Side-chain preferences of a nanobody modelled against the ribonuclease VapC

The starting design was a nanobody (VHH) of 122 residues for which no confident pose could be found on its target, ribonuclease VapC from Pseudomonadota (possibly a single domain of it). All structures and binding outcomes described here were predicted in silico, and none was measured.

Target sequence: MTTFLDTNVLVYAQGDGSKAEIARKAILDGGTISVQVLNECASVLRRKFHLEWDAVEAVVEDVCTALGAVRSLDVSTHTEALDLARTHGLNFYDALILASALQAGCEVVLTEDLQAGRRIAGLTIVNPFA

Starting nanobody: EVQLQASGGGFVQPGGSLRLSCAASGATDRIDAMGWFRQAPGKEREFVSAIEWEGGDTHYYADSVKGRFTISRDNSKNTVYLQMNSLRAEDTATYYCAWTPKGSRYDYKWYWGQGTQVTVSS

Co-folded model of the target and the binder:
């Protein structure tokens, strides 16, 4: 699978509505995420939507089961993110997502953010909610 | 600047219903989501529900209100609603309408309006 899923896909999947349906389908179609995506998802669910910790844990477990292995982060990922941020004028955490996608061999990143249709370091940014 | 005007609070018996309204004005193009929080005396403010402001209808509920409360919006009136059914004594609180701005992926700060009192009592 050559698709990387950004945090907002996971967050939308936990709600209700049309974007939630699209996000759940994207997860069922499969893809790659990193630990940073899980960290961001947990943070958003807690800080924006105040889900209890038990519910946050259940979401993380479900996502890991659906998507299989989740990529770890290391200094190599961090260093590549710094290079991407500098080279492409990106917010660092956006660059960290992209670095993980590149290291996983992905061709596409699904996200509502990062301007759909843009190519960054060989990655195509696709907004599945457009 | 975004300004919020909440209304619709009141007294109701257990099992009854109320509908809260919150009209937004000002720089409403900055709004990412609208929501409702509540605070009972001596308790911390807690999340009730939130809804995406534009582009879709994604919404969320706290477990304690799921199935009983419904959030909705009418963008032609820049208004979000909270329909509260099957009210219980524990729902008694000051209810605050709130908004969060469009921004970075980690900047989820809520800005509160004035509260409206909901009292559920026999």
């Amino acid at each position: 699978m050559t698709t990387f899923l950004d945090t907002n896909v996971l967050v939308y999947a936990q709600g209700d509505g049309s974007k939630a349906e699209i996000a759940r389908k994207a997860i069922l179609d499969g893809g790659t995420i990193s630990v940073q995506v899980l960290n961001e998802c947990a943070s958003v669910l807690r800080r924006k939507f105040h889900l209890e910790w038990d519910a946050v844990e259940a979401v993380v477990e479900d996502v890991c089961t659906a998507l299989g292995a989740v990529r770890s982060l290391d200094v190599s990922t961090h260093t590549e993110a710094l290079d991407l941020a500098r080279t492409h004028g990106l917010n660092f955490y956006d660059a960290l997502i992209l670095a993980s996608a590149l290291q996983a061999g992905c061709e596409v990143v699904l996200t509502e953010d990062l301007q759909a249709g843009r190519r960054i370091a060989g990655l195509t940014i696709v907004n599945p909610f457009a | 600047e975004v300004q919020l005007q909440a209304s619709g609070g009141g007294f109701v018996q257990p099992g009854g219903s109320l509908r809260l309204s919150c009209a937004a004005s000002g720089a409403t193009d900055r709004i990412d989501a609208m929501g409702w929080f509540r605070q009972a005396p001596g308790k911390e403010r807690e999340f009730v529900s939130a809804i995406e402001w534009e582009g879709g209808d994604t919404h969320y509920y706290a477990d304690s209100v799921k199935g009983r409360f419904t959030i909705s919006r009418d963008n032609s009136k820049n208004t979000v609603y909270l329909q509260m059914n099957s009210l219980r004594a524990e729902d008694t609180a000051t209810y605050y309408c709130a908004w969060t701005p469009k921004g970075s992926r980690y900047d989820y700060k809520w800005y509160w309006g004035q509260g409206t009192q909901v009292t559920v009592s026999s």

Residues are numbered sequentially along each chain, not by an antibody scheme. Every edit was made in the nanobody, and each mutant was built on and compared with the incumbent, the best design up to that point.

Mutant 1. With leucine in place of Thr58 (CDR2) and aspartate in place of Thr100 (CDR3), the predicted effect was strongly positive, and this became the incumbent. A defined pose emerged, in which Leu58 lay against the target's Tyr12, Lys19 and Ala20, while Asp100 formed a salt bridge with the target's Lys48. Nonpolar burial and charge pairing were both plausible gains, though their shares could not be separated.

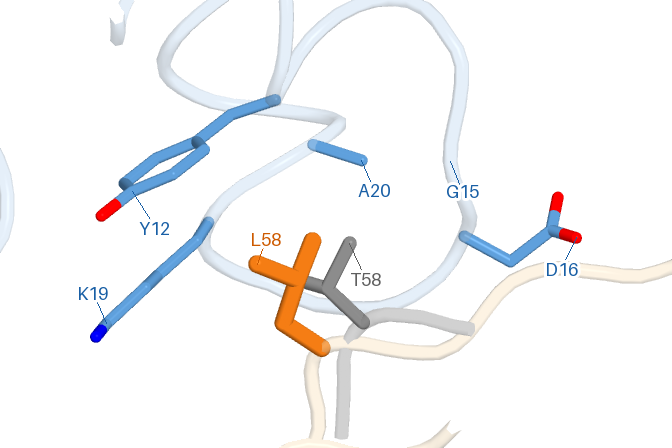
Leucine in place of Thr58 beside target Tyr12, Lys19 and Ala20, with the old side chain gray, the new one orange and target residues blue. Dashes in these pictures mark polar contacts in a single prediction; the discussion ignores those that don't recur across predictions.

Mutant 2. Tryptophan in place of Leu58, with valine in place of Tyr108 (CDR3), left predicted binding about level, and the incumbent stayed. The indole retained the target's Tyr12 and Lys19, hydrogen-bonded to the Tyr12 backbone and reached Gly15 and Phe49, but gave up Ala20. Residue 108 exchanged target Val44 for Arg47 while keeping Lys48. Gains and losses may have cancelled.

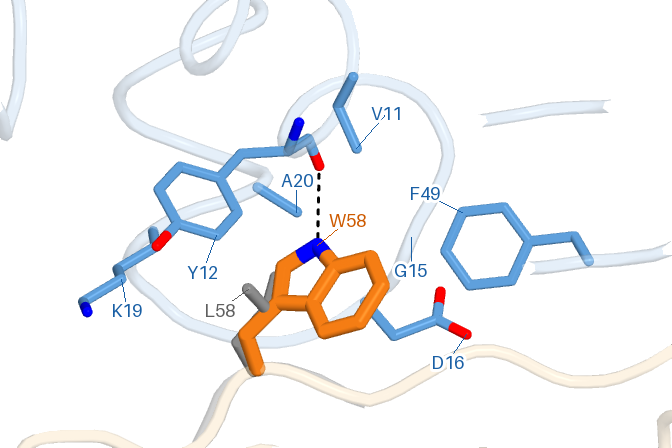
Tryptophan in place of Leu58, with target Tyr12, Gly15, Lys19 and Phe49.

Mutant 3. Glutamine in place of Asp57 (CDR2) was disfavored by the calculation and set aside. The aspartate had rested on target Gly17 and Ser18, hydrogen-bonding to both the backbone and side chain of the serine. Glutamine only grazed target Asp16 and Gly17. A short carboxylate probably suited this spot, at the start of a helix, better than a longer, neutral amide.

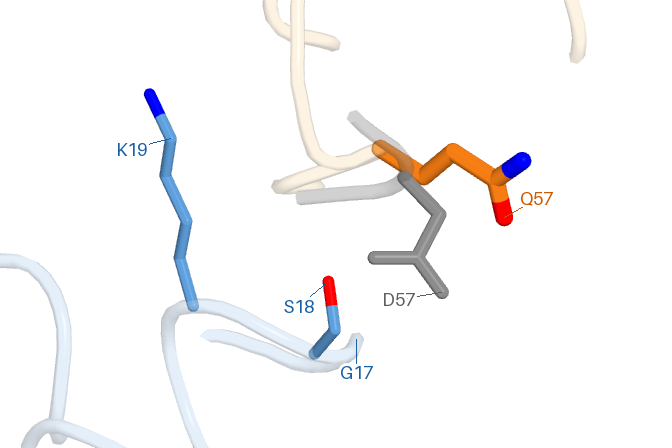
Glutamine in place of Asp57, with target Gly17, Ser18 and Lys19.

Mutant 4. Tryptophan in place of Asp107 and lysine in place of Tyr108, both in CDR3, had a neutral predicted effect and were not kept. Asp107 had lacked a steady partner, and tryptophan merely brushed the target's Arg47. Lys108 lost the tyrosine's packing on target Val44 and Lys48 and put a like charge near the latter. The contacts did not explain why this cost so little.

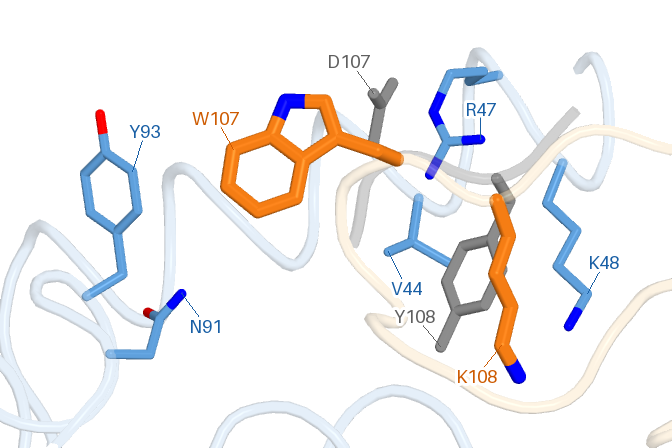
Tryptophan in place of Asp107 and lysine in place of Tyr108, with target Val44, Arg47 and Lys48.

Mutant 5. Given lysine in place of His59 (CDR2), the nanobody was predicted to bind worse, so histidine stayed. The main-chain hydrogen bond to target Asp16 survived, but the histidine's packing against that residue was lost, and lysine formed no salt bridge in return.

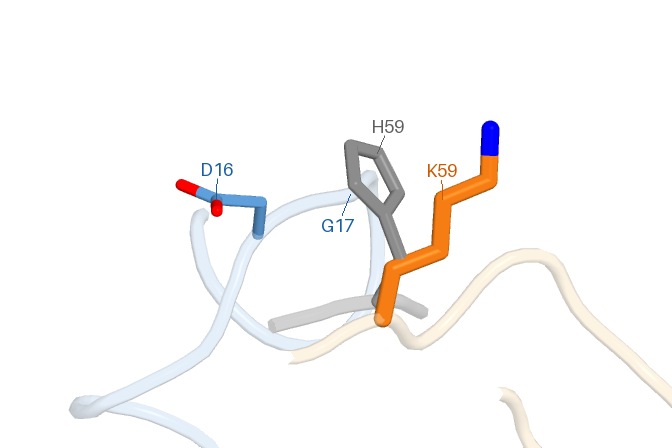
Lysine in place of His59, with target Asp16 and Gly17.

Mutant 6. Arginine in place of His59 was neither favored nor disfavored, and the incumbent stood. Like lysine, it kept the main-chain bond to target Asp16 and lost the packing, so that loss alone could not account for the previous result. A new salt bridge between the nanobody's Asp32 and the target's Lys48 may have compensated here.

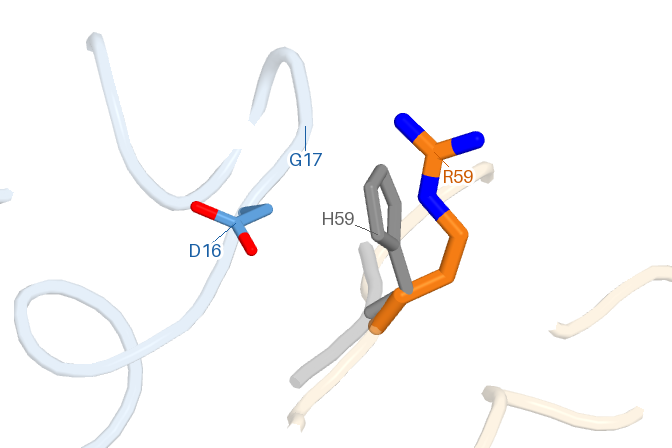
Arginine in place of His59, with target Asp16 and Gly17.

Mutant 7. For threonine in place of Leu58 together with serine in place of Asp107, the predicted effect was strongly negative, and both were discarded. The nanobody no longer settled into a reliable pose. Since Asp107 had made no steady contact, the likelier cause was the removal of leucine from target Tyr12, Lys19 and Ala20.

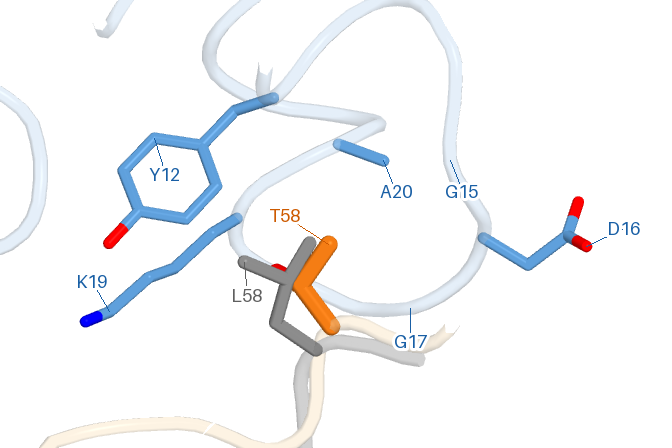
Threonine in place of Leu58, with target Tyr12, Lys19 and Ala20.

Mutant 8. The calculation favored lysine in place of Arg105 (CDR3) combined with glycine in place of Asp107, and the pair entered the incumbent. Arginine had formed salt bridges with the target's Asp6, Glu40 and Asp94, whereas lysine paired with Asp94 and Asp113. Gly107 lightly touched target Arg47. Lysine may have fitted the acidic cluster better, or glycine may have freed the loop, but neither edit was tested alone.

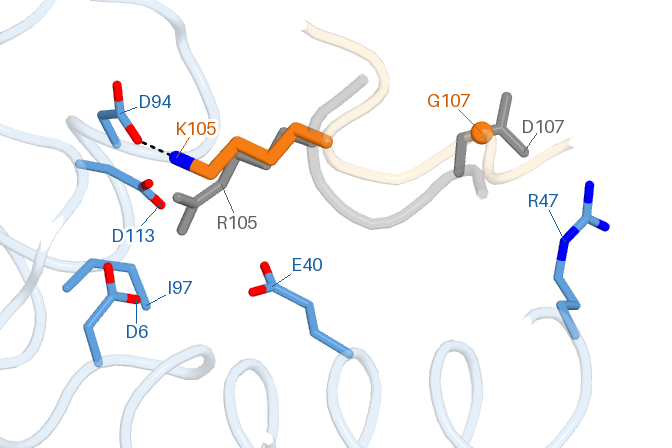
Lysine in place of Arg105 and glycine in place of Asp107, with target Asp6, Glu40, Arg47, Asp94 and Asp113.

Mutant 9. With leucine in place of Ala33 (CDR1), the design was predicted to bind better and became the incumbent. Alanine had no steady contact, whereas leucine reached the target's Phe49, and the nanobody's framework residue Phe47 also came to rest on target His50. The longer hydrocarbon presumably filled a gap beside the aromatic ring.

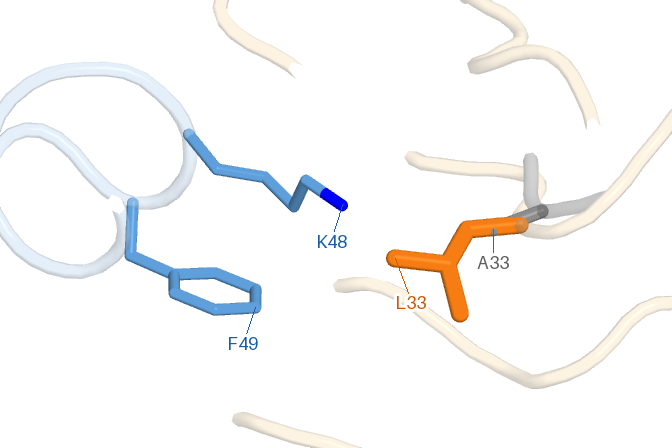
Leucine in place of Ala33, with target Lys48 and Phe49.

Mutant 10. Threonine in place of Lys109 (CDR3) had a positive predicted effect and was carried forward. Lysine had found no lasting partner, but threonine nestled against the target's Lys48. The nanobody's Gly107 also gained a backbone hydrogen bond to target Arg47, and its Lys105 a salt bridge to target Glu40. Removing a positive charge near two basic residues may have let the loop settle.

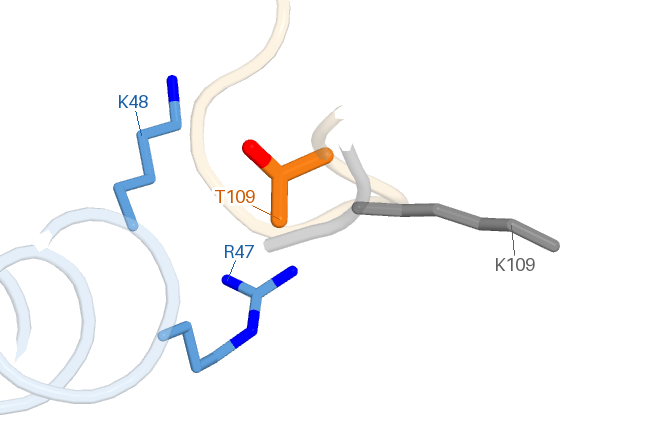
Threonine in place of Lys109, with target Arg47 and Lys48.

Mutant 11. Asparagine in place of Asp32 (CDR1), with threonine in place of Leu58, was strongly disfavored and dropped. Residue 32 went from no steady contact to a glancing one with target Lys48. Thr58 kept target Tyr12 but not Lys19, and the nanobody's Leu33 left target Phe49. As in mutant 7, a small polar residue seemed a poor substitute at 58, although again it was not the only edit.

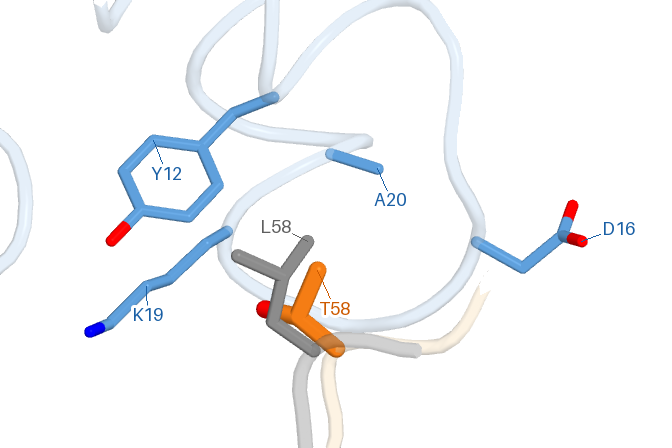
Threonine in place of Leu58, with target Tyr12, Asp16, Lys19 and Ala20.

Mutant 12. Leucine in place of Glu52 (CDR2) and valine in place of Thr109 gave a design predicted to bind worse, which was not retained. Leu52 still lay against target Lys19 but could not form the glutamate's salt bridge, and relief from the like charge of target Glu112 apparently did not make up for the losses. Val109, despite resembling threonine in shape, lost contact with target Lys48. Either edit could have been responsible.

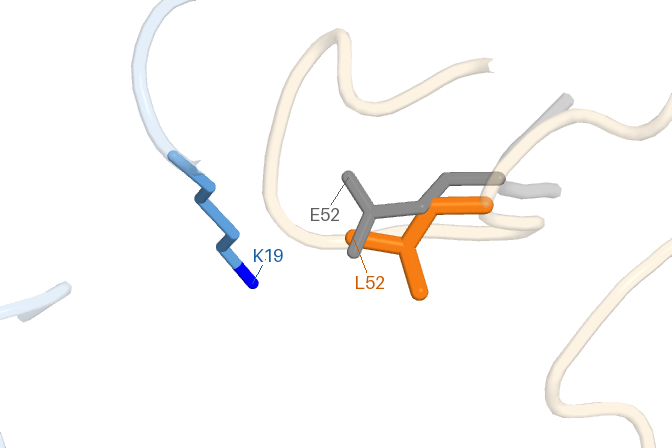
Leucine in place of Glu52, with target Lys19.

Mutant 13. Serine in place of Ala50 (CDR2), with glycine in place of Asp57, was predicted to bind far worse, leaving the incumbent unchanged. Residue 50 only skimmed target Phe49 in either form. Glycine gave up the aspartate's packing on target Gly17 and its hydrogen bond to the Ser18 backbone, and contacts made by the nanobody's Leu33, Asp100 and Gly107 also lapsed. Mutant 3 made position 57 the likelier source.

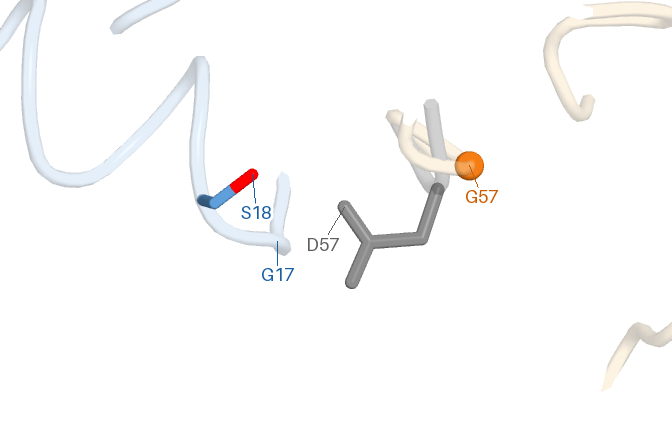
Glycine in place of Asp57, with target Gly17 and Ser18.

Mutant 14. The predicted effect of serine in place of Asp100 and tyrosine in place of Thr109 was negative, and neither was kept. The salt bridge from residue 100 to target Lys48 became a simple hydrogen bond, while Tyr109 failed to reproduce threonine's contact with the same lysine. The nanobody's Gly107 also lost its bond to target Arg47. Both edits plausibly loosened the hold on this basic patch.

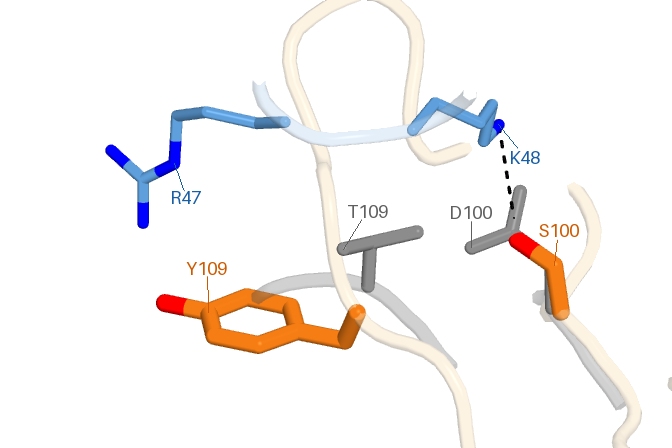
Serine in place of Asp100 and tyrosine in place of Thr109, with target Arg47 and Lys48.

Mutant 15. Tyrosine in place of Leu58, with arginine in place of Gly107, was strongly disfavored by the calculation and rejected. Tyr58 lay on target Tyr12 and Gly15 and hydrogen-bonded to the Val11 backbone, but left Lys19. Arg107 lost the backbone bond to target Arg47, perhaps through charge repulsion. Tryptophan had been tolerated at both positions in earlier incumbents, so bulk alone was an unlikely explanation.

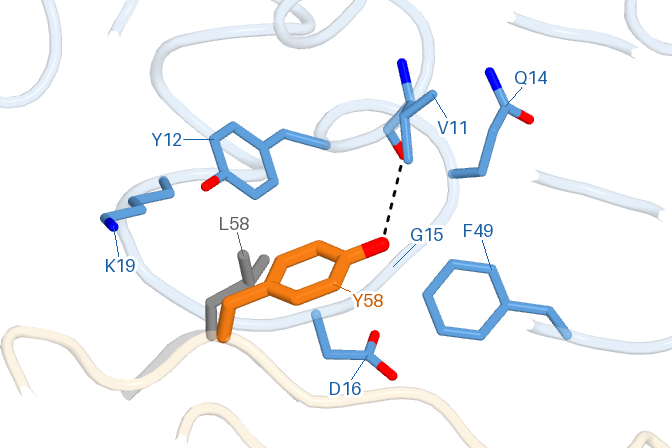
Tyrosine in place of Leu58, with target Val11, Tyr12, Gly15 and Lys19.

The best design overall was mutant 10, which carried Leu33, Leu58, Asp100, Lys105, Gly107 and Thr109. It had a confidently modelled interface and was predicted to bind far better than the starting nanobody.

Final sequence: EVQLQASGGGFVQPGGSLRLSCAASGATDRIDLMGWFRQAPGKEREFVSAIEWEGGDLHYYADSVKGRFTISRDNSKNTVYLQMNSLRAEDTATYYCAWDPKGSKYGYTWYWGQGTQVTVSS

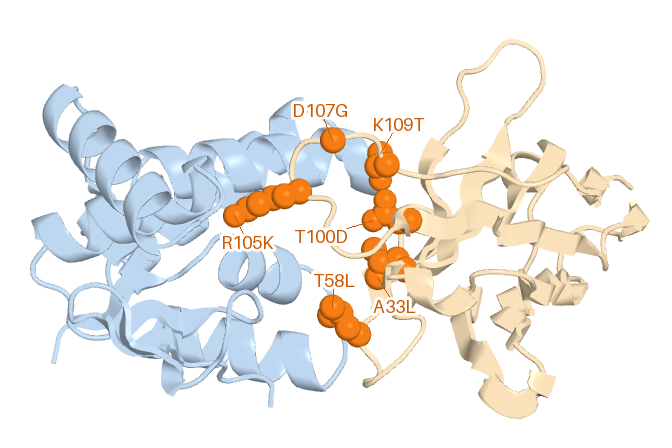
The whole final complex, with the target pale blue, the nanobody pale orange and side chains that differ from the start as orange spheres.

Along the target's stretch from Tyr12 to Lys19, the predictions favored leucine at nanobody position 58, covering both of those residues, and aspartate at 57, bonding to Ser18. Glu52 and Lys66 supplied charge partners for target Lys19 and Asp16, while His59 paired with the Asp16 backbone. The target's Phe49 and His50 took nonpolar side chains, namely Leu33 and the framework's Phe37, Phe47 and Tyr60.

In CDR3, the favored designs complemented the target's charges. Lys105 faced the acidic cluster of Asp6, Glu40 and Asp94, with Tyr106 hydrogen-bonding to target Gln36 and Glu40. The basic pair of target Arg47 and Lys48 was met by Asp100, Gly107, a small polar threonine at 109 and Trp110.

The predictions argued against glutamine at 57 and lysine at 59, each tested alone. From paired edits they also cautioned against threonine or tyrosine at 58, glycine at 57, arginine at 107, valine or tyrosine at 109, and removal of the acids at 52 and 100.